Scientist: The target is a methylenetetrahydrofolate reductase (NAD(P)H) from an unclassified member of the Elusimicrobiota, and the chain we have may be just one domain of it. The binder is a 91-residue minibinder.
Target sequence: MTVMEGQTLCPGVTEVRRITPTLFGVRVTHLLASKLKKLSELHRVNAKSDLFCFEVNPPDKSTEGALKRFKEIVVKAGLGPYFGIGTFPEF
Starting design: GPKKGEKASEKEVEEVRRHVERVKREMLRILRRQLRRKLGSPARVRKYYELYRIKLDEDFEKVIEDYREGEITRSELDEVLRNHREYIARL

Computed backbone of the complex, before any changes:
């Protein structure tokens, strides 16, 4: 089970995990992993891993904050269309 | 259907476009329901519905183009459509 029990996950993300106090990882479906490989802000433990790791700085050092950071990375890279994360207006 | 890396035929793209239009219609019904729940004001519902519809159109055109060019398979396109539906359902 993910460390984000009870919290809604981003579509295409199956797990959010804290690795260190400031390093988080998200696990994605195999489909989406190929799109994430080239993002310099995301690192994999090894080439087979679907766990993409990134730094999360204060005040966002939480699994919720990690998801926010991940969404920002994905949207800035233009990959929102694949995750259902777009530049949709906030209300 | 075309393999990954292989451009889709005009017939295959047209079939996918019809499929995307059917899925988009369903998603727009869900979207309106979600906006009514969240916003309460008919004028705000109309405003955000149109803004979100435009973004869905843009996202789906990119995804269809990626399918045409062989960047994603039909199965991958279907997963992307599910991602968008899930995003809207969580509004």
């Amino acid at each position: 089970m993910t460390v984000m029990e009870g919290q809604t996950l981003c579509p295409g993300v199956t797990e959010v995990r804290r690795i260190t106090p400031t390093l988080f990882g998200v696990r994605v479906t195999h489909l989406l992993a190929s799109k994430l490989k080239k993002l310099s802000e995301l690192h994999r433990v090894n080439a087979k891993s679907d766990l993409f790791c990134f730094e999360v700085n204060p005040p966002d050092k939480s699994t919720e904050g990690a998801l926010k950071r991940f969404k920002e990375i994905v949207v800035k890279a233009g990959l929102g269309p694949y995750f259902g994360i777009g530049t949709f207006p906030e209300f | 259907g075309p393999k990954k890396g292989e451009k889709a035929s005009e017939k295959e793209v047209e079939e996918v476009r019809r499929h995307v239009e059917r899925v988009k219609r369903e998603m727009l019904r869900i979207l309106r329901r979600q906006l009514r729940r969240k916003l309460g004001s008919p004028a705000r519902v109309r405003k955000y519905y149109e803004l979100y519809r435009i973004k869905l159109d843009e996202d789906f055109e990119k995804v269809i183009e990626d399918y045409r060019e062989g960047e994603i398979t039909r199965s991958e396109l279907d997963e992307v459509l599910r991602n968008h539906r899930e995003y809207i359902a969580r509004l």
How does the starting design sit?

Colleague: Mostly through helices 2 and 3. The binder's L35, K38 and L39, at the end of helix 1 and in the loop after it, meet the target's F91. Along helix 2, Y48, L51, Y52, K55 and L56 line the target's loop from T87 to F91, D59 and K62 lie against target P81, and D66 hydrogen-bonds to target Y82. I72, in the next loop, also leans on Y82. On helix 3, E76 and E79 reach target T29 and L31, V80 covers Y82, and N83, H84, E86, Y87 and R90 spread over the target's 9–11 and 81–88 stretches. Every structure here is a model, and every gain, loss or tie we discuss is calculated, not measured.

Scientist: Take H to M at position 84, on helix 3. What is the histidine doing?

Colleague: Its side chain hydrogen-bonds to the backbone of target P81 and rests against P81 and G84. With methionine, the modelled interface deteriorates sharply, so the working design keeps H84. The prediction no longer settles on a pose it trusts, so there are no new contacts to read. A likely reason is that methionine's side chain is a poor substitute for histidine in hydrogen bonding.

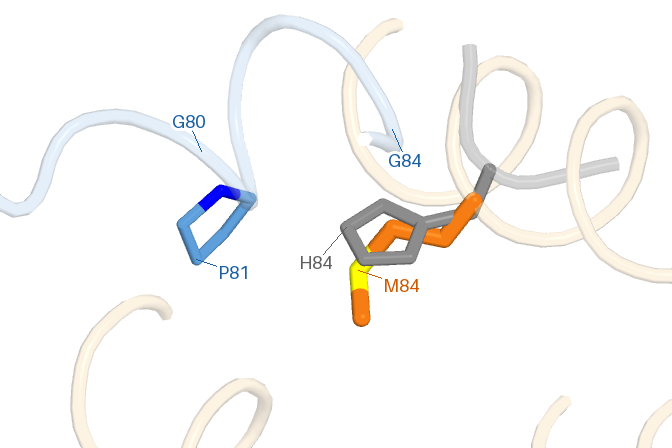
Close-up of H to M at position 84, with the old side chain in gray, the new one in orange and target residues G80, P81 and G84 in blue. Each close-up shows one of several predicted models, with close polar atoms joined by dashes; some don't hold up in repeat predictions, and the text doesn't count them.

Scientist: And V to A at position 80, one turn earlier on the same helix? The valine sits against target Y82.

Colleague: That mutant ranks level with the working design, which stays as it is. The smaller alanine still meets Y82. Elsewhere, binder V63 now touches target P81, and the backbone of binder E71 hydrogen-bonds to target K35. Perhaps the contact with Y82 simply doesn't need valine's extra bulk.

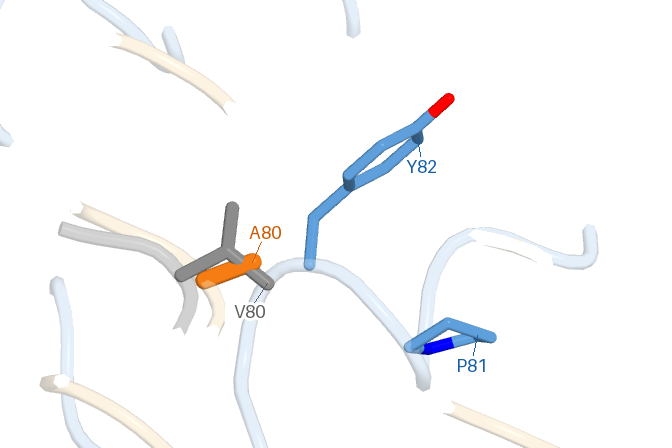
Close-up of V to A at position 80, with target residues P81 and Y82.

Scientist: Back at position 84, what about H to L? The histidine still has its hydrogen bond to the P81 backbone and its contacts with P81 and G84.

Colleague: Computed binding goes down by a large margin, and leucine is not carried forward. As with methionine, the model can't place the complex with any certainty. Both replacements are oily side chains that can't make the histidine's hydrogen bond, which may be what they have in common.

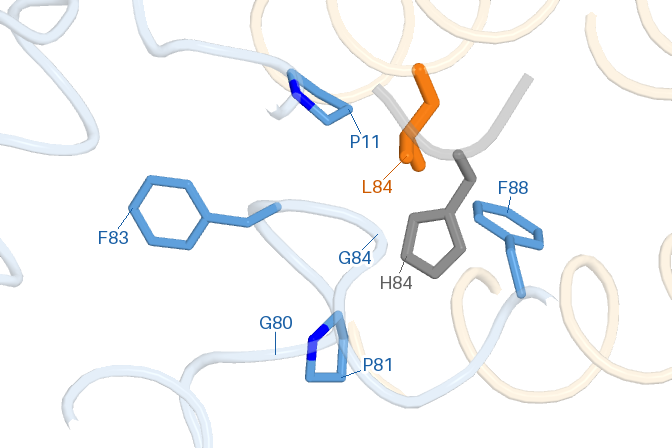
Close-up of H to L at position 84, with target residues P11, G80, P81, F83, G84 and F88.

Scientist: Next, E to R at position 76, near the start of helix 3. The glutamate touches target L31.

Colleague: This change is expected to hurt badly, and E76 stays. Again the prediction offers no pose worth reading. The swap turns a negative charge into a positive one, and target K35 is close by, so repulsion between like charges is a plausible cause.

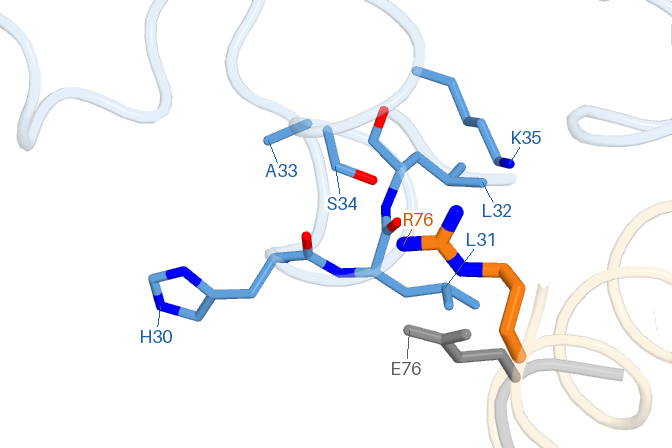
Close-up of E to R at position 76, the mutant laid onto the earlier design's pose, with target residues H30, L31, L32, A33, S34 and K35.

Scientist: Then N to D at position 83, mid-helix 3. The asparagine touches target P11 and F83, and its side chain hydrogen-bonds to the backbone of Y82.

Colleague: The mutant scores neither clearly above nor clearly below the working design, so N83 remains. The binder shifts, and the aspartate lies against target P11 and G12 without that hydrogen bond. Binder H84 moves from P81 to P11, Y87 picks up C10, and R90 loses its bond to the L9 backbone. The contacts don't show why the balance comes out even.

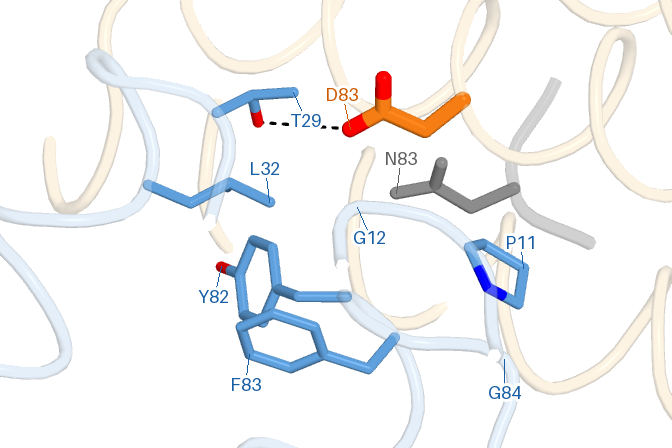
Close-up of N to D at position 83, with target residues P11, G12, T29, L32, Y82, F83 and G84.

Scientist: Does N to I at position 83 behave differently? It starts from the same asparagine contacts.

Colleague: No, computed binding is about unchanged, and the working design stands. The isoleucine gives up the hydrogen bond but touches target P11, G12 and L32. E76 loses L31, H84 loses P81, and V63 gains Y82. Greasy contact may be making up for the lost polar one.

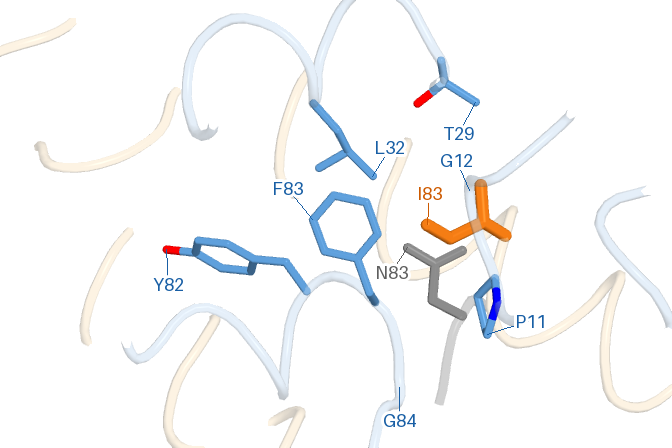
Close-up of N to I at position 83, with target residues P11, G12, T29, L32, Y82, F83 and G84.

Scientist: Now E to K at position 79, also on helix 3. The glutamate hydrogen-bonds to target T29 and lies against T29 and L31.

Colleague: The modelled interface neither improves nor deteriorates noticeably, and E79 is retained. The lysine only grazes L31. The whole binder shifts: K55 reaches target G86, N83 reaches G12 and H84 reaches P11, while Y48, L51 and Y52 each lose a contact in the 89–91 stretch. Local contacts alone would suggest a loss, so they don't explain the tie.

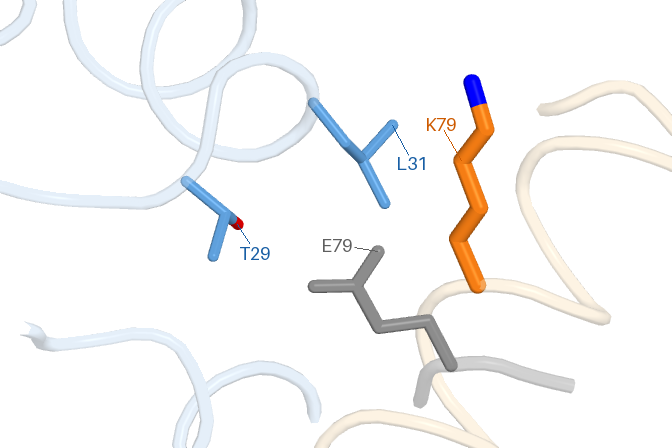
Close-up of E to K at position 79, with target residues T29 and L31.

Scientist: What about R to I at position 44, at the other end of the interface? That arginine, on helix 2, has only a light contact with target F91.

Colleague: The mutant ranks worse, and R44 stays. The isoleucine has no lasting contact with the target. Farther off, L51 loses P89, N83 loses its bond to the Y82 backbone, and H84 loses P81. Losing the positive charge may matter, but so slight a contact doesn't really account for the drop.

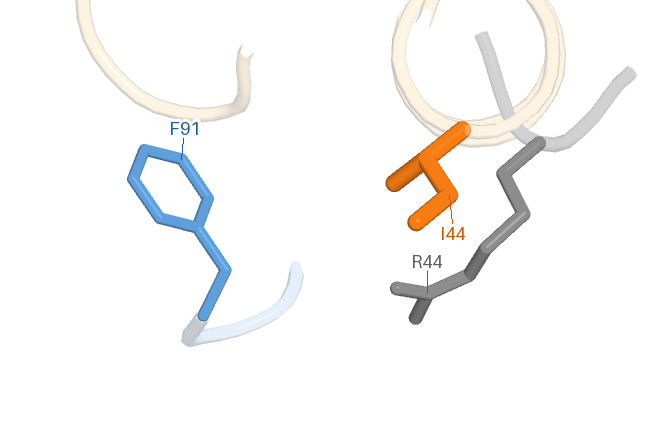
Close-up of R to I at position 44, with target residue F91.

Scientist: And L to V at position 39, in the loop between helices 1 and 2? The leucine sits against that same F91.

Colleague: Computed binding goes down, so leucine is kept. The valine still touches F91, and no other contact changes. Valine is shorter, so it probably fills the space beside that ring less well.

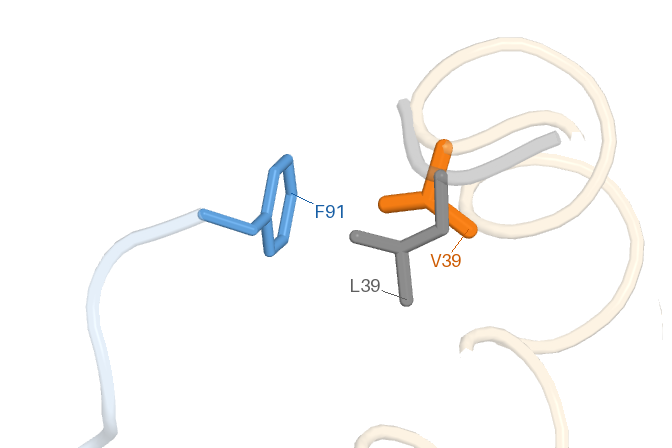
Close-up of L to V at position 39, with target residue F91.

Scientist: Here two changes come together: D to S at position 59 on helix 2, and Y to Q at position 87 on helix 3. The aspartate touches target P81, and the tyrosine touches G84 and F88.

Colleague: This double mutant scores far above the working design and replaces it. S59 still meets P81. Q87 touches P11 and I85, and its side chain hydrogen-bonds to the backbone of I85. K55 gains P89, V63 gains P81, and the E71 backbone bonds to K35, while Y48 loses P89, E79 its bond to T29, and N83 its touch on P11. Serine removes a negative charge beside a proline that can't pair with it, which may help, but this mutant can't divide the credit.

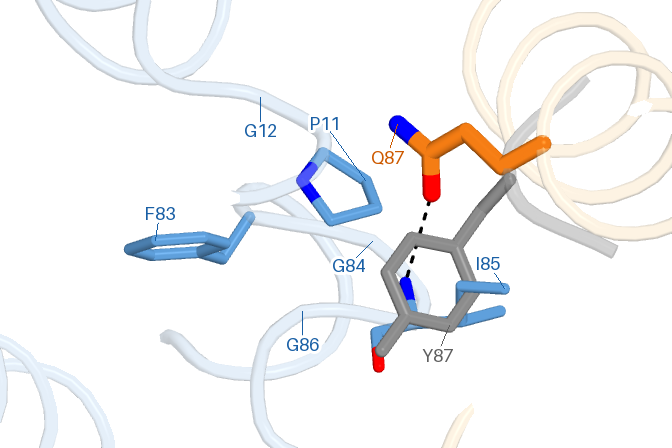
Close-up of Y to Q at position 87, the old binder laid onto the new pose, with target residues P11, G12, F83, G84, I85 and G86.

Scientist: With S59 and Q87 in place, what does G to P at position 1 do? That glycine is at the binder's loose front end and touches nothing on the target.

Colleague: It makes no real difference to the ranking, and G1 stays. The proline has no lasting contact with the target either, so a flat result is what one would expect.

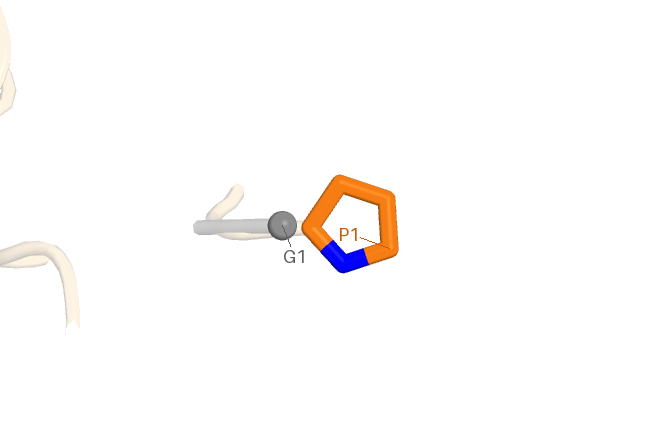
Close-up of G to P at position 1, where no target residue is close enough to be drawn.

Scientist: Then I to T at position 72, in the loop before helix 3. The isoleucine leans on target Y82.

Colleague: The modelled interface improves, and T72 joins the working design. The threonine hydrogen-bonds to target K35 and Y82, and binder E76 now forms a salt bridge with K35. Threonine's hydroxyl probably suits these polar partners better than a purely greasy side chain does.

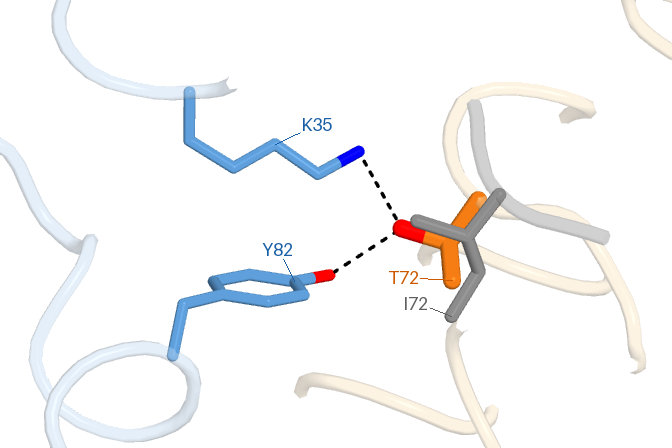
Close-up of I to T at position 72, with target residues K35 and Y82.

Scientist: What if position 87 goes from Q to Y, restoring the starting residue while S59 and T72 stay? The glutamine touches P11 and I85 and bonds to the I85 backbone.

Colleague: The mutant ranks better, so Y87 is carried forward. The pose moves, and the tyrosine now spans target Q7, T8, C10, P11 and F88. S59 gains a hydrogen bond to T87, and K55 and L56 also touch T87, though Y52 loses F91 and K55 loses F88 and P89. The broad aromatic ring likely covers more of this surface than glutamine can. It also means the earlier double change doesn't owe its lasting value to glutamine, which points towards S59 without proving it.

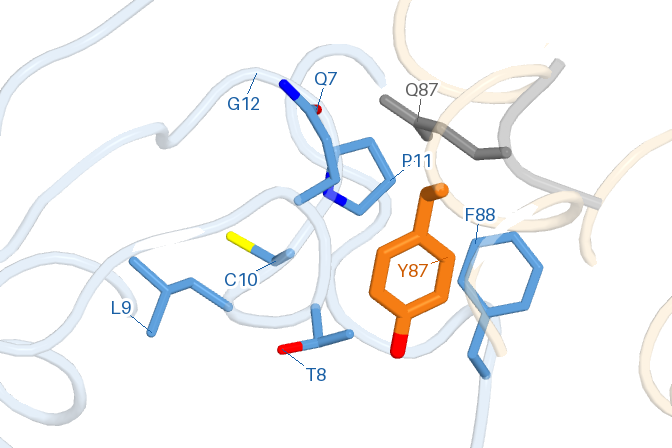
Close-up of Q to Y at position 87, with target residues Q7, T8, L9, C10, P11, G12 and F88.

Scientist: Another pair: L to F at position 39 and R to Y at position 44. The leucine sits against target F91, and the arginine is only just within reach of it.

Colleague: Together they are expected to hurt, and neither is kept. F39 still meets F91, while Y44 has no steady partner. Y52 regains F91, T72 touches K35, and E76 pairs with K35, so the contacts don't explain the loss. Phenylalanine may be too bulky for the loop, or the arginine's charge may be missed; the pair can't tell us which.

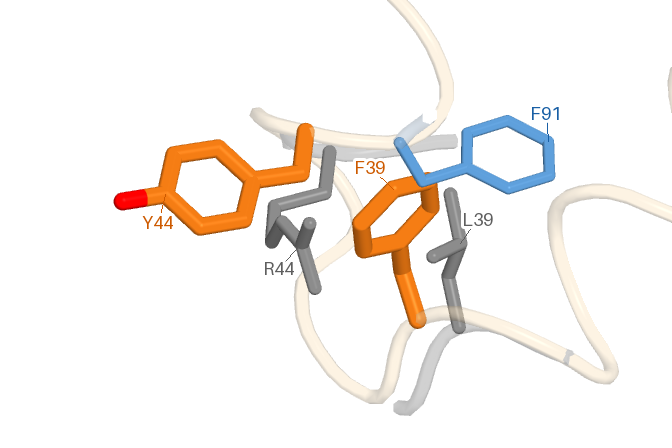
Close-up of L to F at position 39 and R to Y at position 44, with target residue F91.

Scientist: How about K to L at position 62, on helix 2, where the lysine lies along target P81?

Colleague: The mutant scores on a par with the working design, and K62 stays. The leucine keeps the P81 contact, and the only recorded loss is Y87's touch on T8. Both side chains have a greasy stretch to lay against the proline, which may be all this spot uses.

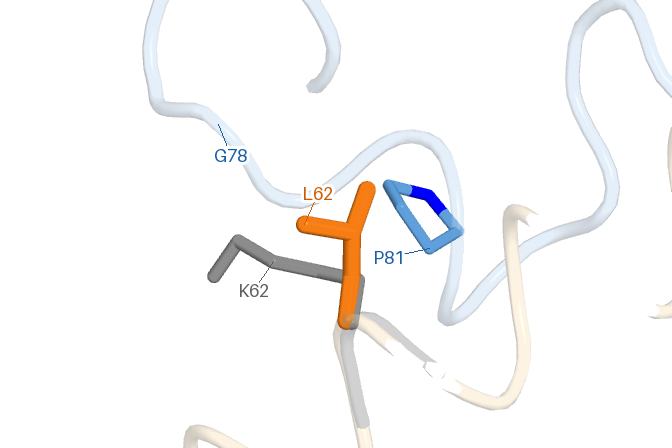
Close-up of K to L at position 62, with target residues G78 and P81.

Scientist: And E to D at position 76 together with E to Q at position 79? E76 now touches L31 and hydrogen-bonds to S34. E79 touches T29 and L31, and its side chain hydrogen-bonds to T29 and to the backbone of H30, L31 and L32.

Colleague: Computed binding goes down steeply, and both glutamates stay. D76 only skims L31 and S34, and Q79 keeps L31 alone. N83 also loses T29, and Y87 loses T8. Aspartate is shorter and glutamine uncharged, so lost reach and lost charge may both contribute, but the two can't be separated here.

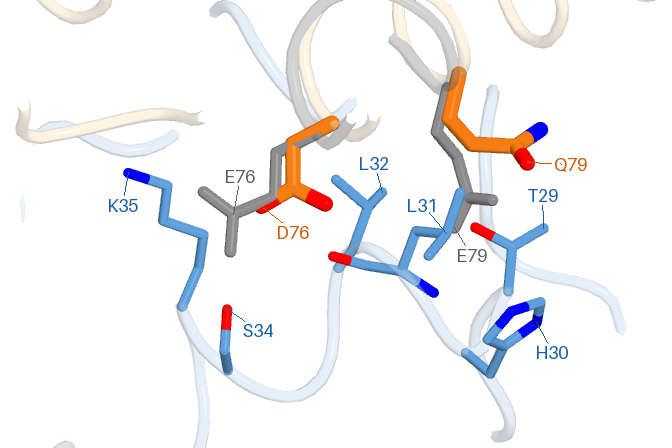
Close-up of E to Q at position 79 and E to D at position 76, with target residues T29, H30, L31, L32, S34 and K35.

Scientist: So which design comes out on top?

Colleague: The one with Y87 restored. It differs from the start only by D to S at position 59 and I to T at position 72, and it scores far above it.
Final design: GPKKGEKASEKEVEEVRRHVERVKREMLRILRRQLRRKLGSPARVRKYYELYRIKLDESFEKVIEDYREGETTRSELDEVLRNHREYIARL

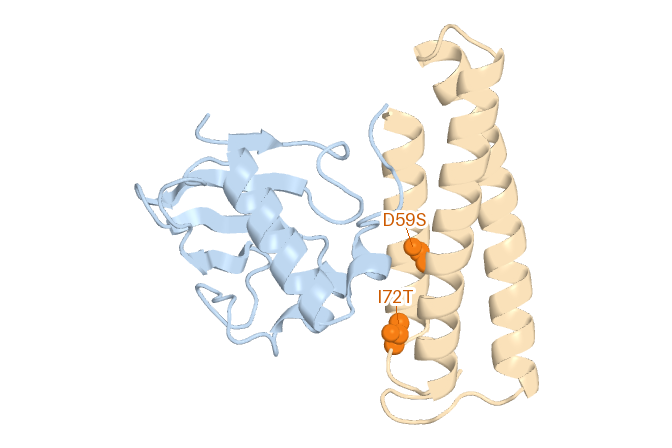
The whole final complex, with the target in pale blue, the binder in pale orange and the side chains that differ from the start as orange spheres.

Scientist: What does this target want from a binder, then?

Colleague: The predictions favor a greasy, partly aromatic helix 2 along target T87 to F91, through Y48, L51, Y52 and L56, though none of those four is tested here. Beside F91, they favor leucine at position 39 over the shorter valine, and arginine at 44 over isoleucine; the phenylalanine and tyrosine tried there came only as a pair.

Near target K35, S34 and Y82, they favor polar groups: threonine at 72 and glutamate at 76, where arginine does badly and aspartate fares badly alongside the change at 79. Glutamate at 79 is less certain, since lysine is tolerated in the starting design and glutamine is tried only in that pair.

At 84 they favor histidine over greasy replacements. At 87 they favor a broad tyrosine over glutamine, at least once S59 and T72 are present. Serine at 59 looks favorable, though it is never tested alone. Positions 62, 80 and 83 tolerate the changes tried, so they are poor places to look for large gains. What to avoid, on these predictions, is a positive charge at 76, a greasy side chain at 84 and a shortened one at 39.